Client: The target is the lysozyme inhibitor LprI-like N-terminal domain-containing protein from Sphingomonas.

Target sequence: MLMAALAAATPTTRPSPTPGPQTQRALAEYKVADTAMVSQWRITNAFMKGKDAQDHRRSHFAFADALLTSQRAWIAYRDAACRVEGGVHAGDVRQALIVAQCKTALTNARRLQLKGLMASE

Starting minibinder: MSREERRREQFEEVKRVLREEVAELKGELAELLRRRMEEDGMSPRRAGLLFMFVVMMLSIFLDFMEAAPPDKQEKAVDAFLQIRRFVDSL

In silico complex, binder last:
């Protein structure tokens, strides 16, 4: 009786499950997409700093600061949106897979948006 | 300041970041290949060949970028990101 109660109390020591092969591939794909997007962001940020240095208008506009603010908002959006999408599968082994795929798609789209900010002039 | 001059100055800022990105990628590559040898059993010969190949690609990229006019900015960024994707997939 006492020993059974102590044994039941120890399930909290179990390790987290290792992701399956499909989930591991999705996480690797997300890392590649994220790294590329971060590189693009740094490049676009330098471009925007160049615009700031050339902006001699009396009403100064901080392009790089606006870009940073937009990036922080986008990160919060990405995490929230993909949490919602993954939540449809809460308790399902596929939840982590869905979250990773969602983040990859949004991150690739954001990278292209950041690239596009450099195309206009 | 002329439009062409503005584009040239903006590209110089982009080039500065790209030089930093190249230097960082070399360090990332060295660490990645060290882990492949230590954790995955990759032979030192294969790791050395991959390192030399990527360093050569980055050197060719830098030569292109430093000589490129501002209208090649998009191509320079795309070329670097292709090399980064290759390294990240190793």
């Amino acid at each position: 009786m006492l020993m059974a109660a102590l044994a039941a109390a120890t399930p909290t020591t179990r390790p987290s499950p290792t992701p399956g092969p499909q989930t591991q591939r999705a996480l690797a794909e997300y890392k590649v997409a994220d790294t590329a997007m971060v590189s693009q962001w740094r490049i676009t940020n330098a471009f925007m700093k160049g615009k700031d240095a050339q902006d001699h208008r009396r009403s100064h506009f901080a392009f790089a600061d606006a870009l940073l603010t937009s990036q922080r908002a986008w990160i919060a959006y990405r995490d929230a949106a993909c949490r919602v999408e993954g939540g449809v599968h809460a308790g399902d082994v596929r939840q982590a897979l869905i979250v990773a795929q969602c983040k990859t798609a949004l991150t690739n789209a954001r990278r292209l948006q950041l690239k596009g900010l450099m195309a206009s002039e | 300041m002329s439009r062409e001059e503005r584009r040239r100055e903006q590209f110089e800022e982009v080039k500065r970041v790209l030089r930093e990105e190249v230097a960082e990628l070399k360090g990332e590559l060295a660490e990645l290949l060290r882990r492949r040898m230590e954790e995955d059993g990759m032979s030192p010969r294969r790791a050395g060949l991959l390192f030399m190949f990527v360093v050569m690609m980055l050197s060719i990229f830098l030569d292109f970028m430093e000589a490129a006019p501002p209208d090649k900015q998009e191509k320079a960024v795309d070329a670097f990101l292709q090399i980064r994707r290759f390294v990240d997939s190793l």

Consultant: Every structure and outcome here comes from computed predictions rather than measurements.

Client: For the first step, would D78A hurt how this binder sticks to the target?

Consultant: Yes, it's predicted to hurt badly. D78, on the binder's third helix, forms a salt bridge with target K115. Alanine removes the charge, and the variant has no reliable placement on the target, which suggests that this pairing helps anchor the helix. The starting design remains the parent, the best design so far.

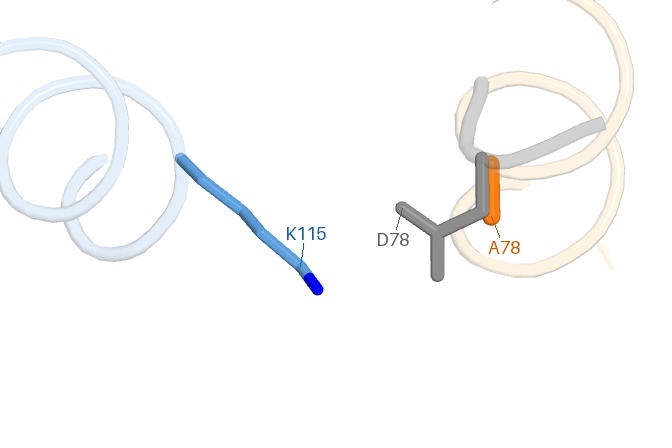
D78A is shown near target K115, with the old side chain gray, the new one orange and target residues blue. Only one of the repeated predictions is pictured each time, with dashes for its possible hydrogen bonds; only those that persist from model to model count as bonds in the text.

Client: Is the R6N variant worse at binding than the parent?

Consultant: No, they're predicted to be comparable. R6, on the binder's first helix, rests against target Q54 and makes a backbone hydrogen bond to it. Asparagine does both too, so arginine's charge seems unnecessary here. The parent is unchanged.

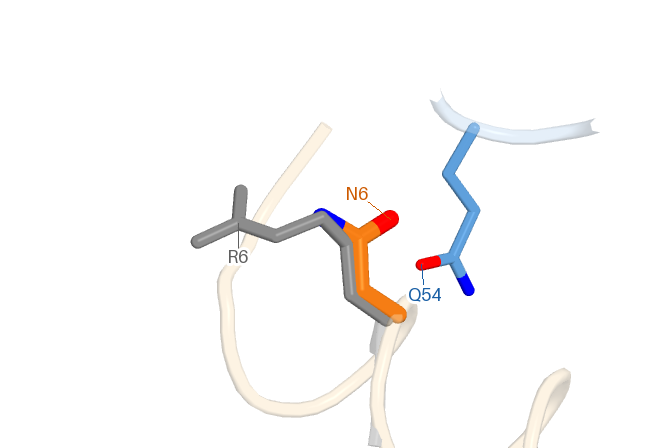
R6N is shown with target Q54.

Client: How would you classify the effect of F80I on affinity: enhancing, neutral or detrimental?

Consultant: Strongly detrimental, in the prediction. Binder F80 only grazes target S39, so its contacts don't explain why the isoleucine variant fails to dock convincingly. The ring may support the packing of the binder's own helices. F80 stays.

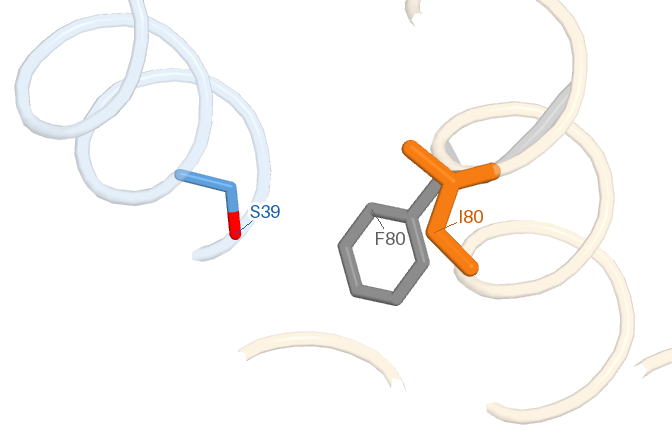
F80I is shown with target S39.

Client: Would R6A weaken the binder's hold?

Consultant: No real effect is predicted. Alanine keeps the backbone hydrogen bond to target Q54 but stops packing against it, while binder M1 picks up contact there. As with asparagine, the side chain appears to matter little. The parent keeps R6.

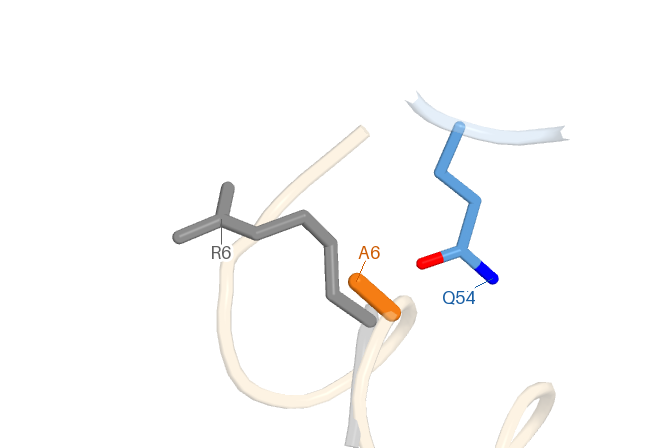
R6A is shown with target Q54.

Client: Does E13F bind worse than the parent?

Consultant: No, it's predicted to bind better. Binder E13 only brushes target A46 and G50, whereas phenylalanine lies against target K49, G50 and A53. Glycine and alanine leave a shallow patch on a helix, which probably suits a flat, nonpolar ring better than a carboxylate. Nearby, binder Q10 trades its contacts with target Q54 for a hydrogen bond to the backbone of target K51. E13F is carried forward into the new parent.

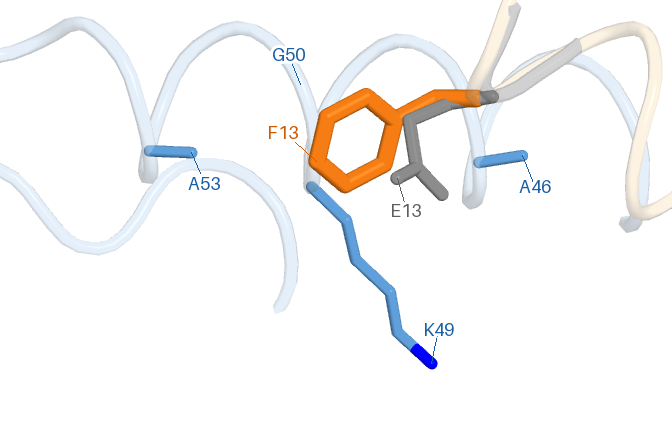
E13F is shown with target A46, K49, G50 and A53.

Client: Is V14I enhancing, neutral or detrimental for affinity?

Consultant: Detrimental, as modelled. Both valine and isoleucine sit against target F47, but on the third helix, binder Q73 loses target M118, and binder E74 loses its packing and salt bridge with target K115. The added bulk may nudge that helix away. V14 is retained.

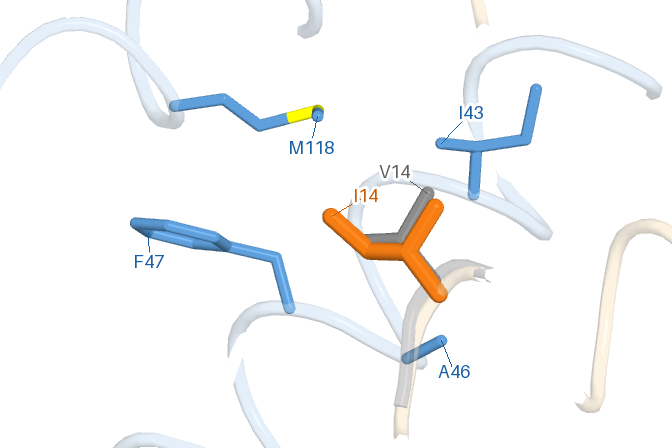
V14I is shown with target I43, A46, F47 and M118.

Client: Would D88L hurt binding?

Consultant: Yes, it's predicted to hurt. D88, near the end of the binder's third helix, leans on target V32. Leucine merely skims target T35, and binder E21 also loses its packing against target S39. The more hydrophobic side chain apparently finds nowhere to bury itself, and the substitution is dropped.

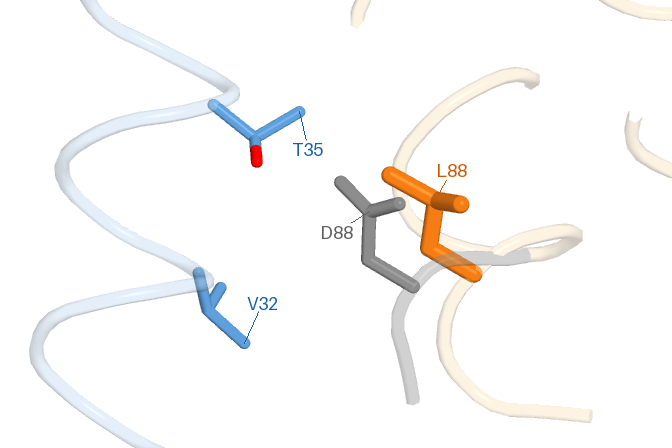
D88L is shown with target V32 and T35.

Client: Is the R84Q variant a worse binder than the parent?

Consultant: Yes, it's expected to be far worse. Binder R84 lies along target T35 and hydrogen-bonds to target S39. With glutamine, no dependable bound arrangement emerges. Glutamine can donate hydrogen bonds too, so arginine's reach or charge is probably what matters. R84 stays.

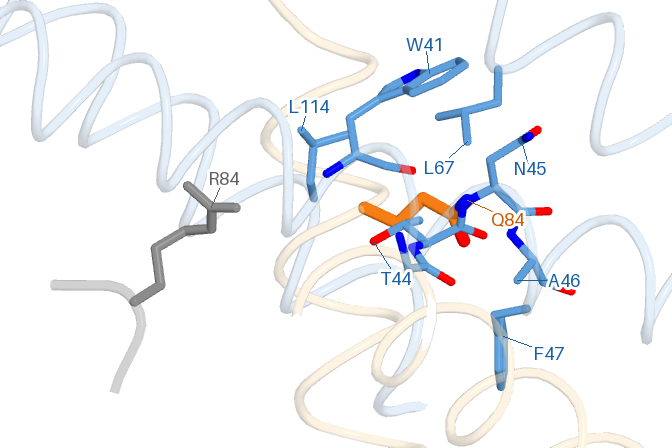
R84Q is laid onto the parent's pose, with target residues including W41, I43, T44 and F47.

Client: How does R3A classify: enhancing, neutral or detrimental?

Consultant: Neutral for predicted affinity. Binder R3 has only a glancing contact with target E121, in a loop, and alanine makes no consistent contact. Despite the opposite charges, there seems little to lose at this edge. The parent stands.

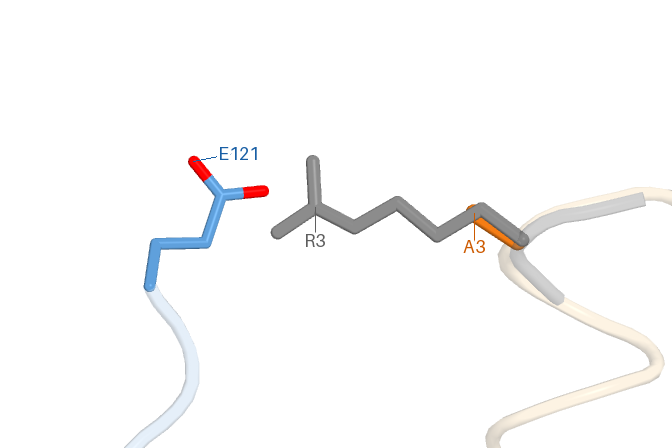
R3A is shown with target E121.

Client: Would V14M make the binder stick less well?

Consultant: Yes, it's predicted to hurt a great deal. Methionine keeps valine's contact with target F47 and adds target A46. Binder Q10, V77 and L81 also gain contacts, with target Q54, M118 and S39 respectively. However, binder R6, F13 and V17 lose their packing against target Q54, A53 and R42. The longer side chain may unseat the first helix, at a cost the new contacts don't repay. V14 stays.

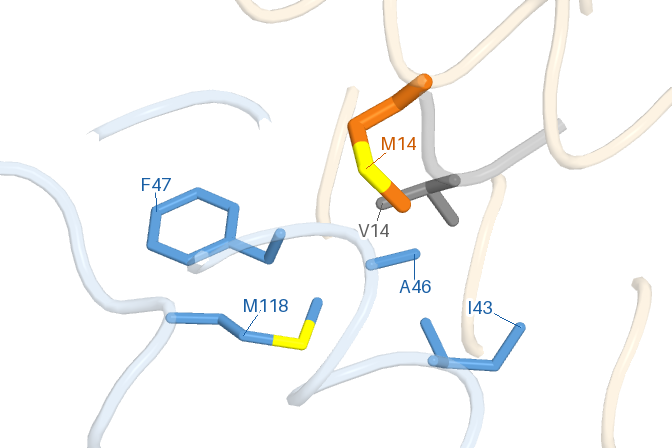
V14M is shown with target I43, A46, F47 and M118.

Client: Is V14F worse at binding than the parent?

Consultant: Yes, far worse by prediction. Valine fits against target F47, but the phenylalanine variant has no well-defined position on the target. Isoleucine, methionine and phenylalanine are all larger than valine and all do worse, suggesting that room here is tight. The parent is unchanged.

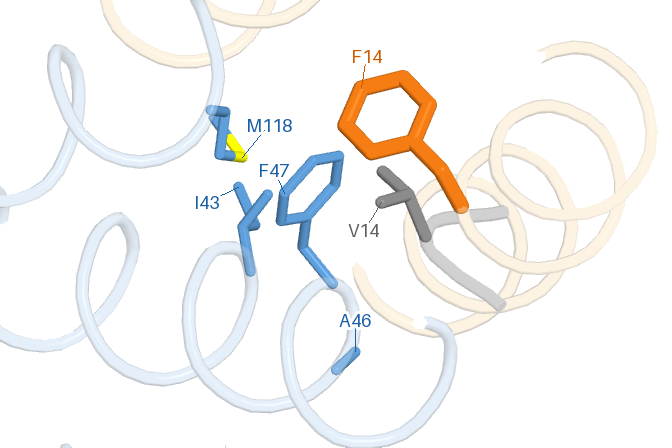
V14F is shown with target I43, A46, F47 and M118.

Client: Would you call D88P enhancing, neutral or detrimental?

Consultant: Severely detrimental to computed binding. Binder D88 touches target V32, while the proline variant can't be placed with any certainty. Proline lacks the backbone NH used in helical hydrogen bonds, so it may distort the helix end as well as giving up aspartate's contact. That could be why it fares worse than leucine. D88 is kept.

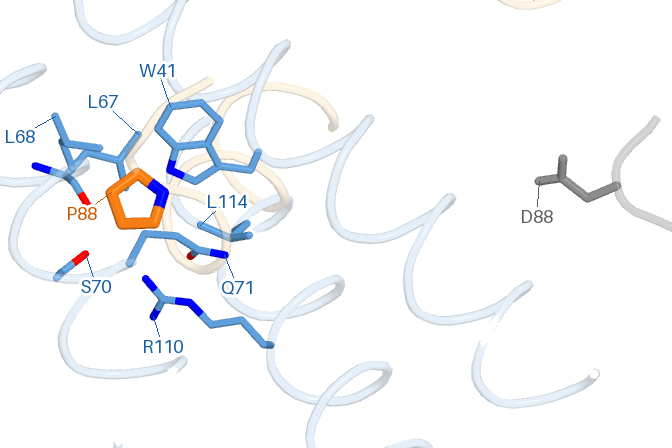
D88P is laid onto the parent's pose, with target residues including W41, L67, Q71 and R110.

Client: In the next step, would L81R hurt binding?

Consultant: Yes, a large loss is predicted. Binder L81 lightly touches target A36, S39 and Q40, and the arginine variant finds no convincing fit. Such light contacts don't settle the cause, but a long, charged side chain may crowd the interface or be repelled by target R111 and K115. L81 stays.

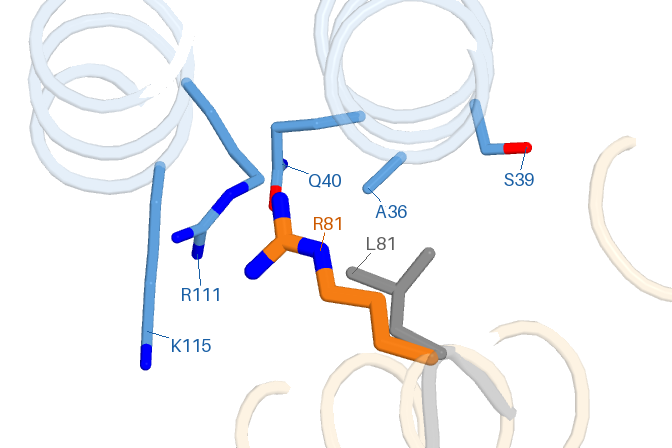
L81R is laid onto the parent's pose, with target A36, S39, Q40, R111 and K115.

Client: Does the E21N variant bind less well than the parent?

Consultant: Yes, it's predicted to be much worse. E21, on the binder's first helix, presses against target S39, hydrogen-bonds to it and forms a salt bridge with target R42. Asparagine is shorter and neutral, so it cannot make that bridge, and the variant's binding mode is left uncertain. E21 is retained.

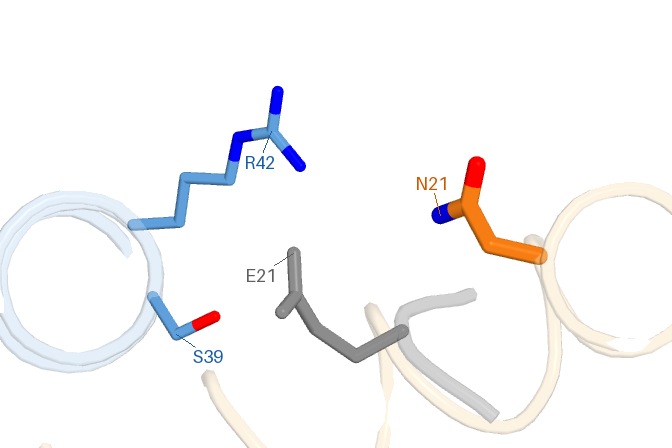
E21N is laid onto the parent's pose, with target S39 and R42.

Client: And E21V: enhancing, neutral or detrimental?

Consultant: Highly detrimental to predicted affinity. Valine's side chain offers neither the hydrogen bond to target S39 nor the charge for target R42, and again no trustworthy complex results. With both a polar and a nonpolar replacement falling short, glutamate's charge and reach look important. The parent keeps E21.

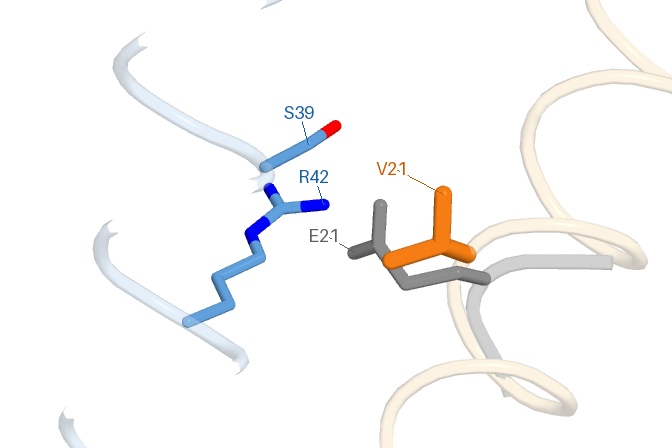
E21V is laid onto the parent's pose, with target S39 and R42.

Client: Would Q10R hurt how the binder sticks?

Consultant: No, it's actually predicted to help. Binder Q10 contacts target F47 and G50 and hydrogen-bonds to the backbone of target K51. Arginine gives up that bond but stretches across target F47, G50, K51 and Q54, hydrogen-bonding to Q54. Binder F13 also gains packing against target A46. Arginine's long stem probably covers more of the helix surface while its tip reaches a polar partner. Q10R is carried forward.

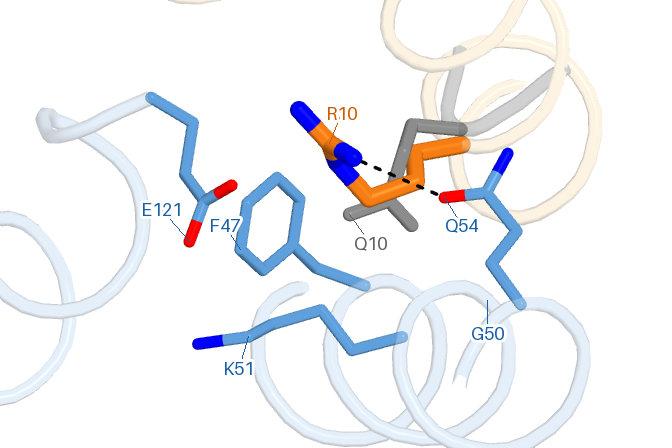
Q10R is shown with target F47, G50, K51, Q54 and E121.

Client: Which design is best overall?

Consultant: The one carrying E13F and Q10R. It is predicted to bind far better than the start, with a confidently modelled interface.

Final sequence: MSREERRRERFEFVKRVLREEVAELKGELAELLRRRMEEDGMSPRRAGLLFMFVVMMLSIFLDFMEAAPPDKQEKAVDAFLQIRRFVDSL

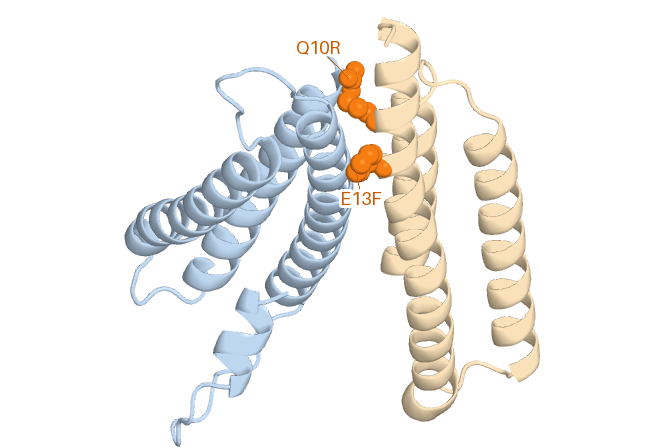
The final complex shows the target in pale blue and the binder in pale orange, with the substituted side chains R10 and F13 as orange spheres.

Client: What does this target want from a binder?

Consultant: The predictions favor a first helix that lies closely along the target from S39 to Q54. That means arginine at binder position 10, an aromatic ring at 13 over target G50, and a compact valine at 14 against target F47. Binder V17, L18 and V77 add nonpolar contact with target I43, though no substitution tests them.

Around that core, they favor binder E21 for target S39 and R42, binder D78 for target K115, and binder R84 for target T35 and S39. Binder positions 3 and 6 tolerate the substitutions tried, without benefit.

In the binder, the predictions argue against enlarging V14, neutralizing E21, D78 or R84, and putting leucine or proline at 88. They also favor keeping F80 and L81, where replacement can be costly even though direct contact with the target is slight.